# Reading a minibinder's interface with acylphosphatase

The starting design was a 70-residue minibinder set against an acylphosphatase from Bacillota. Every structure and outcome here came from computational prediction, and none was measured in an experiment.

Target sequence: MMERYLIKVLGRVQGVGFRYFAQSLAGTYSITGTVKNCEDATVRIEAQGEEKNLNKFLAEIRKGNRFVKVEDIVAKKIPTADNEKSFKIVY

Starting binder: MVLEIKSEERNGKVTQTVTILPRDAKSPDDVVILVVSYDPNDPEELERKTNYEHLQDRGEKLWDEFEKNQ

Structure prediction before any mutation:
Amino acid sequence: MMERYLIKVLGRVQGVGFRYFAQSLAGTYSITGTVKNCEDATVRIEAQGEEKNLNKFLAEIRKGNRFVKVEDIVAKKIPTADNEKSFKIVY
Amino acid sequence: MVLEIKSEERNGKVTQTVTILPRDAKSPDDVVILVVSYDPNDPEELERKTNYEHLQDRGEKLWDEFEKNQ
């Protein structure tokens, strides 16, 4: 079942390659959507895919990497988009 | 209200996916998902991260701030 989530990511997540990290993970789990740095130092993600893949995507995002330090993630279900084919970094 | 907690332990840390129905929800489908991690060997972190009332408050606060900045 395809679902879409609006996600806010908090932590040391700007200026550390987070958006590219998220884009790489989206490719791994077949997630489409967007990722954007916000003025409040958080990152905004819209992520669409199969529910099981979305759960894996979120778990990997929460885990972070050597440079990306995620503290909290909040998400809420939003309507799906038709014909979305990529996961894009937006400004 | 916390509706569900799913937990995974890896490398000495517990990651929780918490499903929250906000107190001001207009529908039972208006849930917020909060993803947190904690070190189960740190008593202060464990207390803060596993207290259901704290999780509810944190999820609602973060989502409210997110809506304000949309």

The binder's third strand lay alongside a target strand, with binder I33 and V35 making backbone hydrogen bonds to target A75 and I73, respectively. From the binder's second helix, L62, W63 and F66 rested on the target's sheet around L6, K8 and V74. Binder K49 and R58 both formed salt bridges with target D72.

Each candidate carried one or more replacements in the binder and was compared with the parent sequence, the best design up to that point.

## Candidate 1

The replacements were R to P at position 10, L to F at position 34 and V to S at position 36. Binder R10 had sat near the like-charged target K63, while L34 grazed target I73 and V36 grazed target R62 and D72. The candidate scored below the parent sequence. The model could not place it reliably. Proline may have disrupted the first strand, but its effect was not isolated.

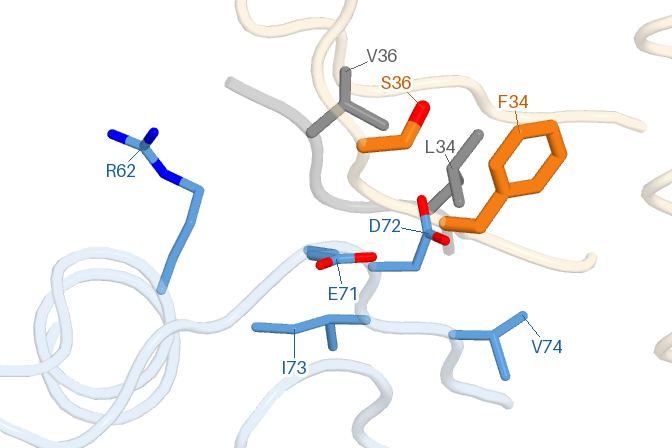
L to F at position 34 and V to S at position 36, with old side chains gray, new ones orange, and target residues, including R62, D72 and I73, blue. Only one of the repeated predictions is pictured each time, with dashes for its possible hydrogen bonds; some don't hold up in repeat predictions, and the text doesn't count them.

## Candidate 2

E to D at position 65 shortened a second-helix residue that only brushed target K8. The prediction was essentially unchanged, and the parent sequence stayed. Aspartate kept both the charge and the marginal contact, suggesting that the extra length mattered little.

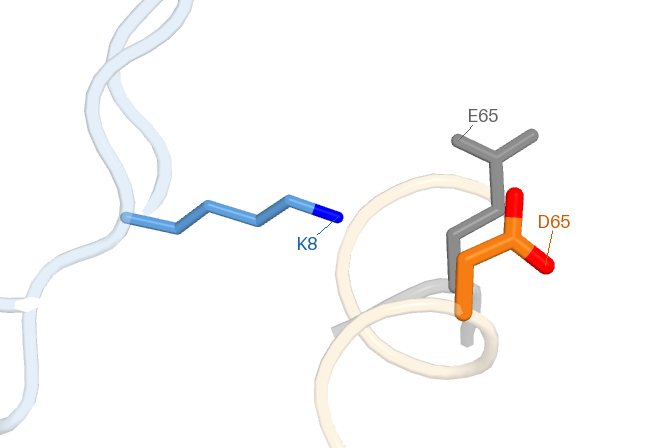
E to D at position 65, beside target K8.

## Candidate 3

This candidate combined I to N at position 33, V to W at position 35 and L to P at position 62. Binder I33 and V35 had paired with the target strand, and L62 had rested on target L10, D72 and V74. It came out far behind in the prediction, with no dependable pose. Lost hydrophobic contact, excess bulk and a proline within a helix were all plausible causes.

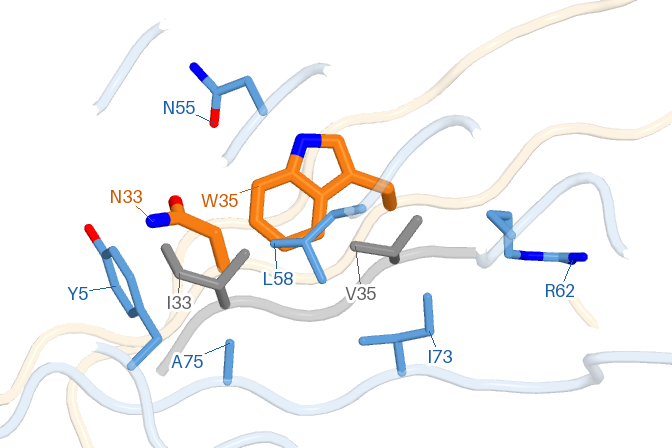
V to W at position 35 and I to N at position 33, with target residues including L58, R62, I73 and A75.

## Candidate 4

V to H at position 35 was made alone. The valine had nestled against target R62 and I73 while hydrogen bonding to the latter's backbone. By the model, this candidate was far less likely to bind, and its placement was uncertain. A larger, more polar ring probably fitted poorly where a compact hydrophobic group had let the strands meet.

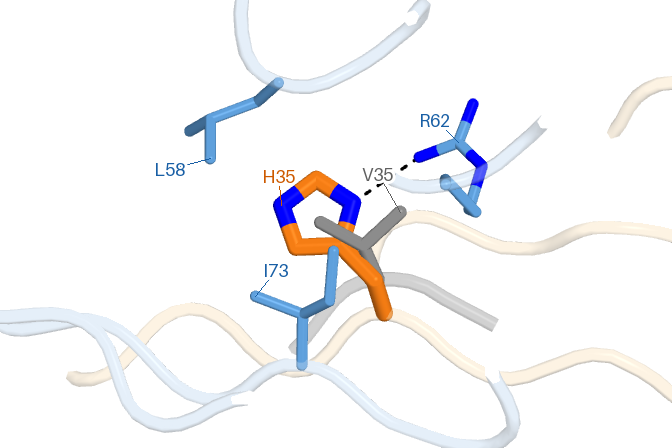
V to H at position 35, among target L58, R62 and I73.

## Candidate 5

V to D at position 36 put a charge on a third-strand residue that skimmed target R62 and D72. The candidate scored about level with the parent sequence and was not kept. The aspartate sat near the like-charged target D72, binder D30 gained a salt bridge to target K76, and binder L62 lost target L10. These shifts may have offset one another.

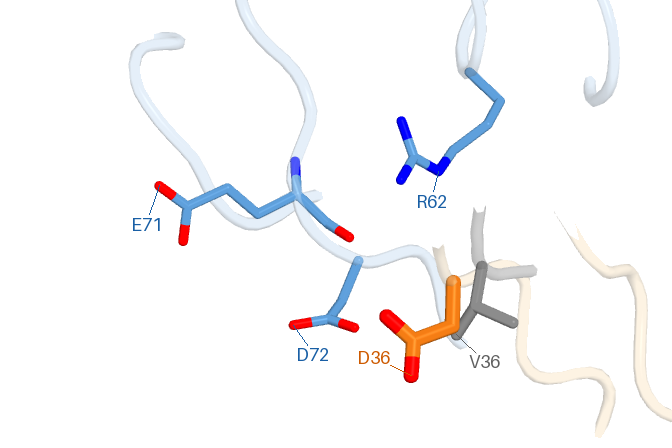
V to D at position 36, near target R62, E71 and D72.

## Candidate 6

L to K at position 46 altered a first-helix residue with no consistent target contact. The replacement was expected to hurt. Lysine made no steady contact either, but binder L62 lost target L10 and D72, and binder W63 lost target L6, although new packing appeared on target V74 and K76. The leucine may have helped position the binder's helices.

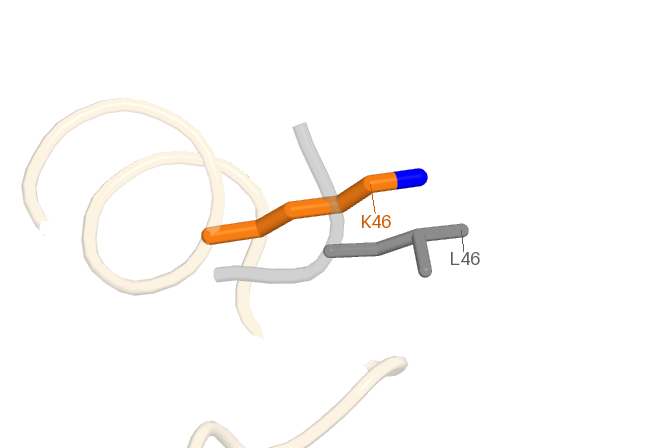
L to K at position 46, with no target residue near enough to draw.

## Candidate 7

R to E at position 10 came with V to W at position 32 and F to Q at position 66. Binder R10 had been near target K63, V32 had grazed target V74 and A75, and F66 had covered target L6, I7, K8 and R44. The candidate scored below the parent sequence. No trustworthy pose emerged, so losing the aromatic ring at 66 and crowding at 32 remained only possible explanations.

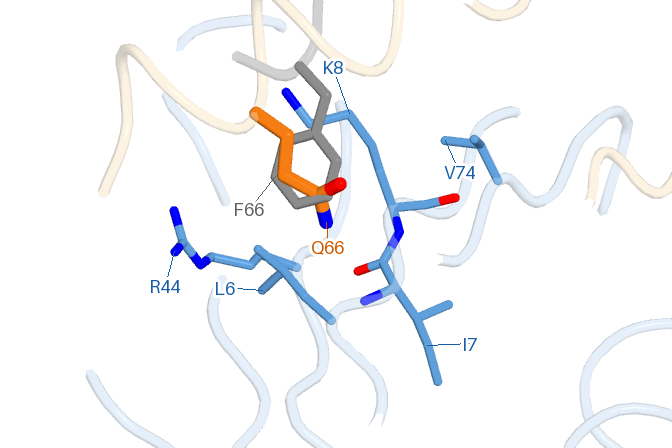
F to Q at position 66, with target L6, I7, K8, R44 and V74.

## Candidate 8

The replacements were V to E at position 31, V to A at position 36 and F to Y at position 66. Both valines had touched the target only lightly, whereas the phenylalanine lay on target L6, I7, K8 and R44. The candidate came out behind in the prediction. Tyrosine hydrogen bonded to target R44 but no longer packed against I7, and binder W63 lost target A75. The helix may have seated less well, though no single replacement could be blamed.

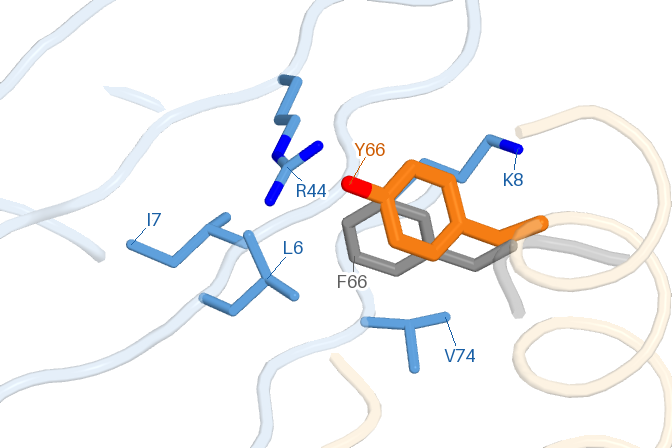
F to Y at position 66, with target L6, I7, K8, R44 and V74.

## Candidate 9

I to L at position 33 reshaped a side chain that lay against target A75. The prediction hardly moved, and isoleucine was retained. Leucine kept the backbone hydrogen bond and leaned on target Y5 instead, while binder L62 lost target L10. One hydrophobic contact at 33 apparently stood in for another.

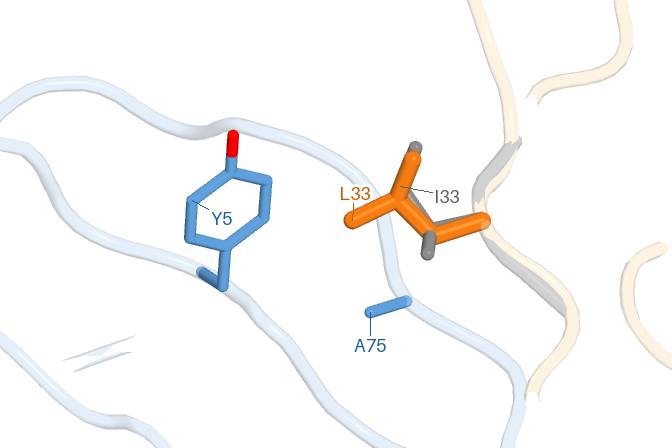
I to L at position 33, beside target Y5 and A75.

## Candidate 10

I to V at position 33 trimmed one carbon from the same side chain on target A75. This candidate was less likely to bind, by the model. The backbone hydrogen bond survived but the packing did not, suggesting that valine was too short to reach either surface used by isoleucine or leucine.

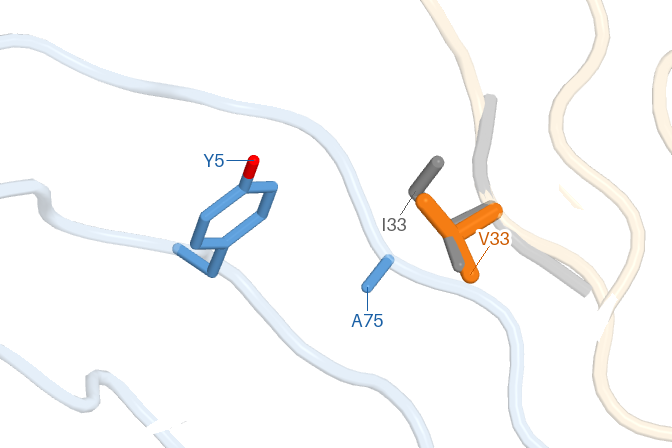
I to V at position 33, beside target Y5 and A75.

## Candidate 11

I to E at position 33 exchanged the hydrophobic group on target A75 for an acid. The candidate scored far below the parent sequence and could not be placed with confidence. Partly burying a charge beside the paired strands was a likely cost, since charged groups give up water reluctantly.

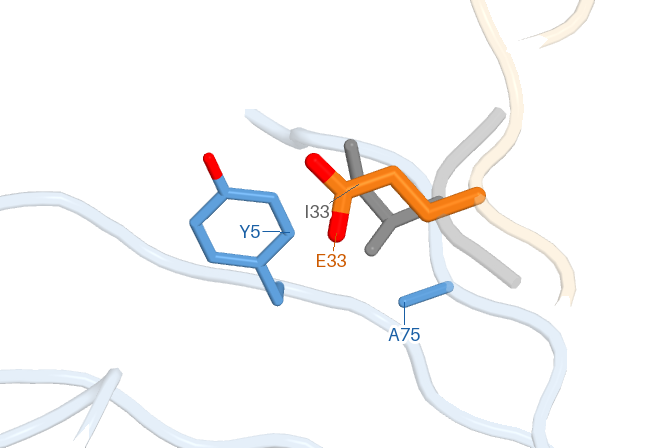
I to E at position 33, beside target Y5 and A75.

## Candidate 12

L to K at position 34 changed a third-strand residue in only glancing contact with target I73. It was expected to hurt greatly, and the model settled on no reliable arrangement. Side chains alternate sides along a strand, so this leucine probably faced away from binder I33 and V35 and supported the binder's own core.

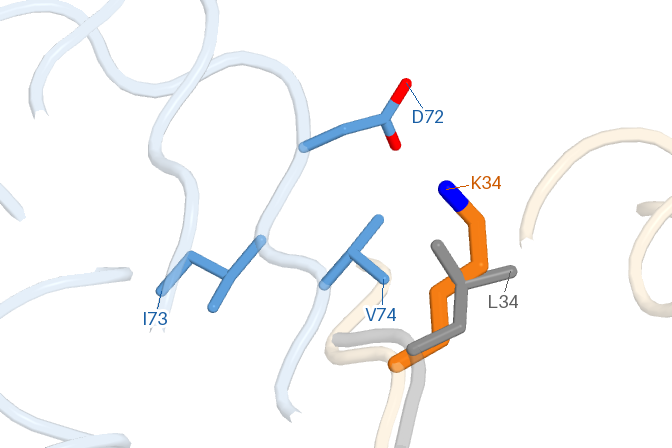
L to K at position 34, near target D72, I73 and V74.

## Candidate 13

T to I at position 17 altered a second-strand residue that had no lasting contact with the target. The candidate came out far ahead in the prediction and became the parent sequence. Isoleucine packed against target N55, binder T15 met target A59, and binder E8 formed a salt bridge with target K63, though it also neared the like-charged E60. Binder L62 and F66 lost target L10 and R44, respectively. A hydrophobic, strand-favoring side chain seemingly helped the binder's sheet settle onto the target helix.

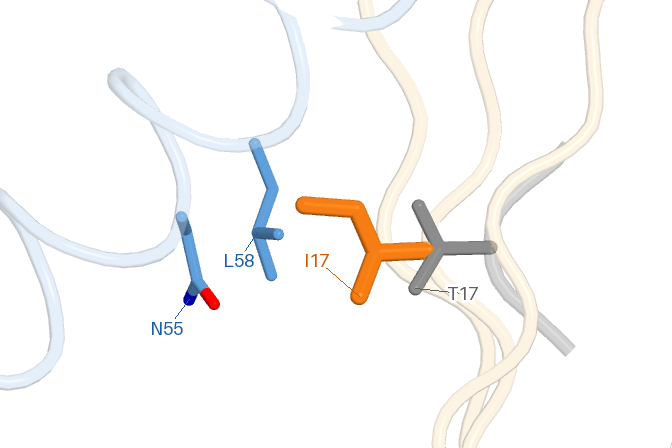
T to I at position 17, with target N55 and L58.

## Candidate 14

R to E at position 10 was joined by S to Q at position 37 and R to K at position 48. Binder R10 now bridged to target E60 but pressed against the positive K63. Binder S37 lay on target R62, and binder R48 had no steady partner. The candidate scored above the parent sequence, and all three replacements were carried forward.

Glutamate formed a salt bridge with target K63 while sitting near E60, and glutamine stayed on target R62. Binder I33 gained target Y5, and binder F66 regained target R44. Pairing with the lysine was a plausible benefit, but it was never isolated, and the same charge reversal had been part of the lower-ranked candidate 7.

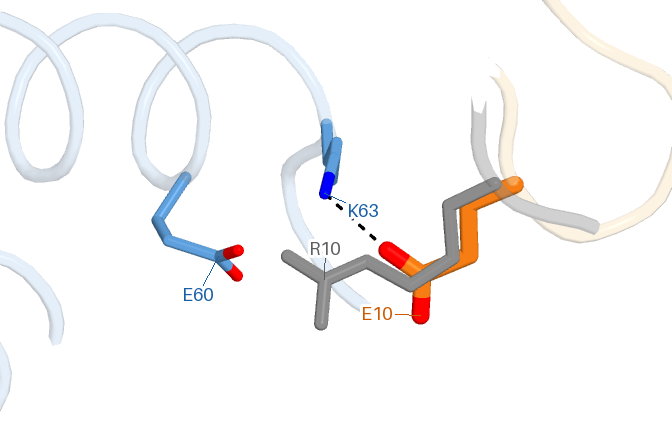
R to E at position 10, with target E60 and K63.

## Candidate 15

L to V at position 62 shortened a second-helix residue that, in this parent sequence, touched target L10, D72 and V74. By the model, the candidate was far less likely to bind. Valine reached only target V74. Contacts also shifted elsewhere: binder D30 and V32 lost target K76, and binder V35 lost a hydrogen bond to target R62. Leucine's reach probably helped keep the whole binder seated.

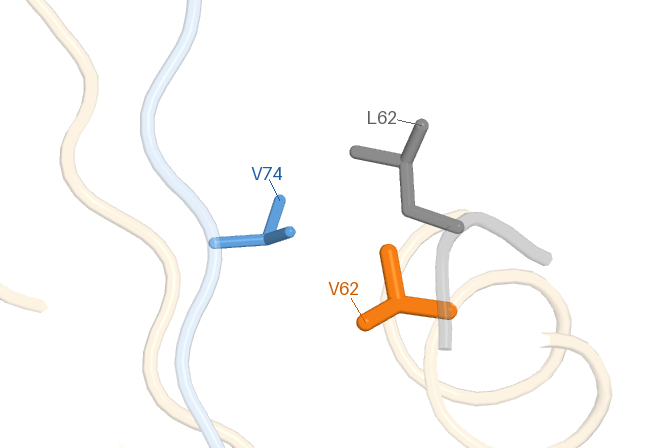
L to V at position 62, beside target V74, with the old binder laid onto the new pose.

## Candidate 16

R to K at position 58 changed the second helix's salt-bridge partner for target D72. The result was a near tie in the prediction, so arginine stayed. Lysine preserved the bridge, although binder F66 lost target R44. Either positive side chain seemed adequate.

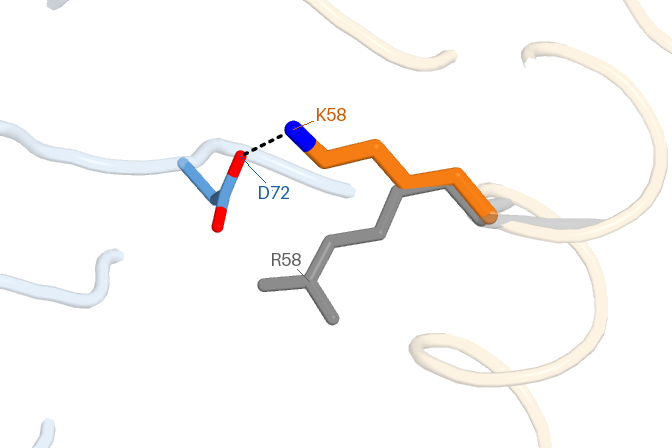
R to K at position 58, facing target D72.

## Candidate 17

K to F at position 49 replaced a first-helix lysine that had originally bridged to target D72 but now lay near the positive target R62. The replacement was expected to help, and it entered the parent sequence. Phenylalanine made no regular target contact, and binder F66 lost target R44. Relief of charge repulsion, or better packing within the binder, may have been responsible.

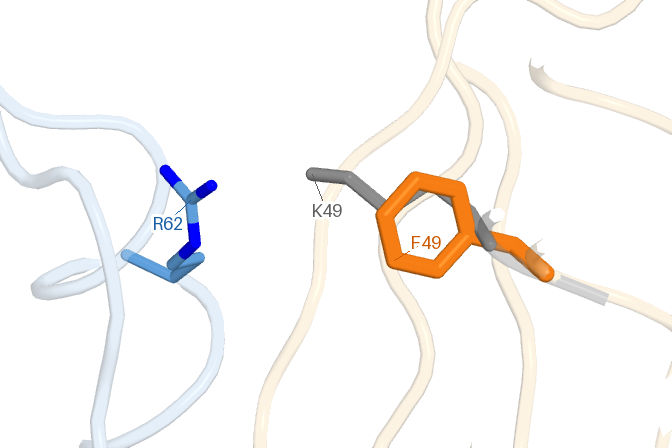
K to F at position 49, near target R62.

## Candidate 18

K to R at position 6 altered a first-strand residue that brushed target E51 and N55. The candidate scored about even with the parent sequence and was set aside. Arginine merely grazed target N55, as might be expected of a conservative change at the rim of the interface.

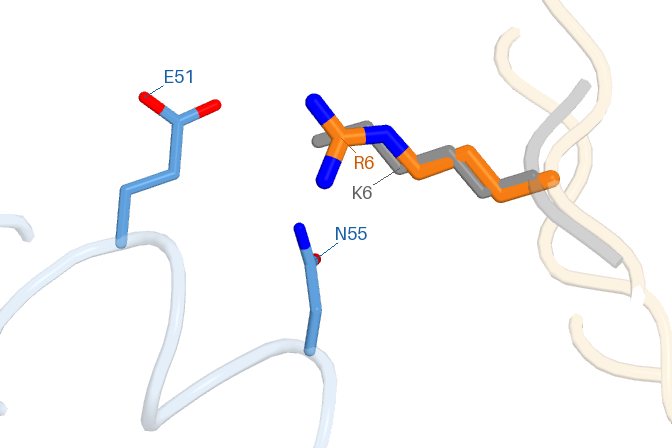
K to R at position 6, near target E51 and N55.

## Candidate 19

The replacements were D to E at position 30, F to V at position 66 and Q to R at position 70. Binder D30 had bridged to target K76, F66 had covered target L6, I7 and K8, and Q70 had skimmed target L6. The candidate came out behind in the prediction. The salt bridge disappeared, valine reached only target K8, and arginine remained peripheral. Either loss could have contributed.

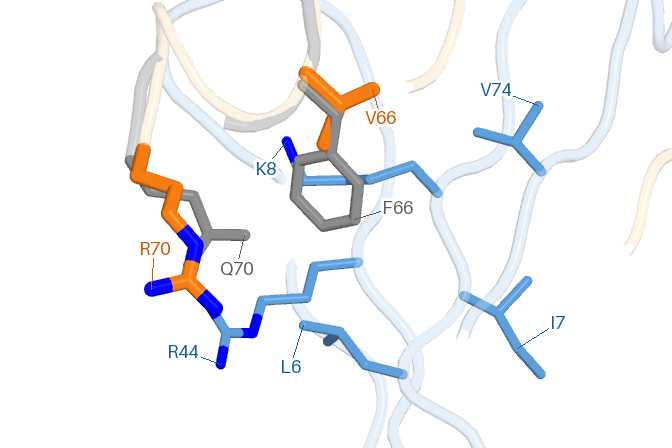
F to V at position 66 and Q to R at position 70, with target residues including L6, I7 and K8.

## What the predictions favored

Candidate 17 was the best design overall and scored far above the start. It carried R to E at position 10, T to I at position 17, S to Q at position 37, R to K at position 48 and K to F at position 49.

Final binder: MVLEIKSEEENGKVTQIVTILPRDAKSPDDVVILVVQYDPNDPEELEKFTNYEHLQDRGEKLWDEFEKNQ

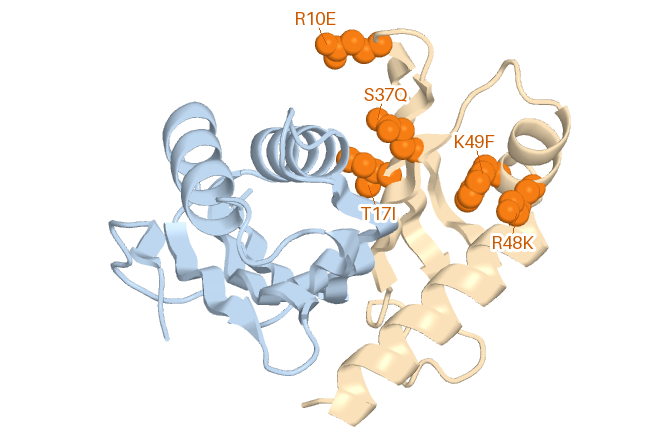
The final complex, with the target pale blue, the binder pale orange and side chains that differ from the start shown as orange spheres.

The predictions favored a binder strand paired with target I73 and A75, carrying a compact valine at 35, isoleucine or leucine at 33, and leucine at 34. Over the target's sheet, the best design kept the large hydrophobic binder residues L62, W63 and F66, although W63 was never varied. It also kept a positive residue at 58 for target D72 and an aspartate at 30 for target K76.

Against the target helix, isoleucine at binder position 17 gave the clearest predicted gain, and glutamates at 8 and 10 paired with target K63. Phenylalanine was preferred to lysine at 49, near target R62.

The predictions argued against shortening binder positions 33 or 62, placing histidine at 35, or introducing charge at 33, 34 or 46. The last two showed that a hydrophobic residue could be worth keeping even when it made little or no contact with the target.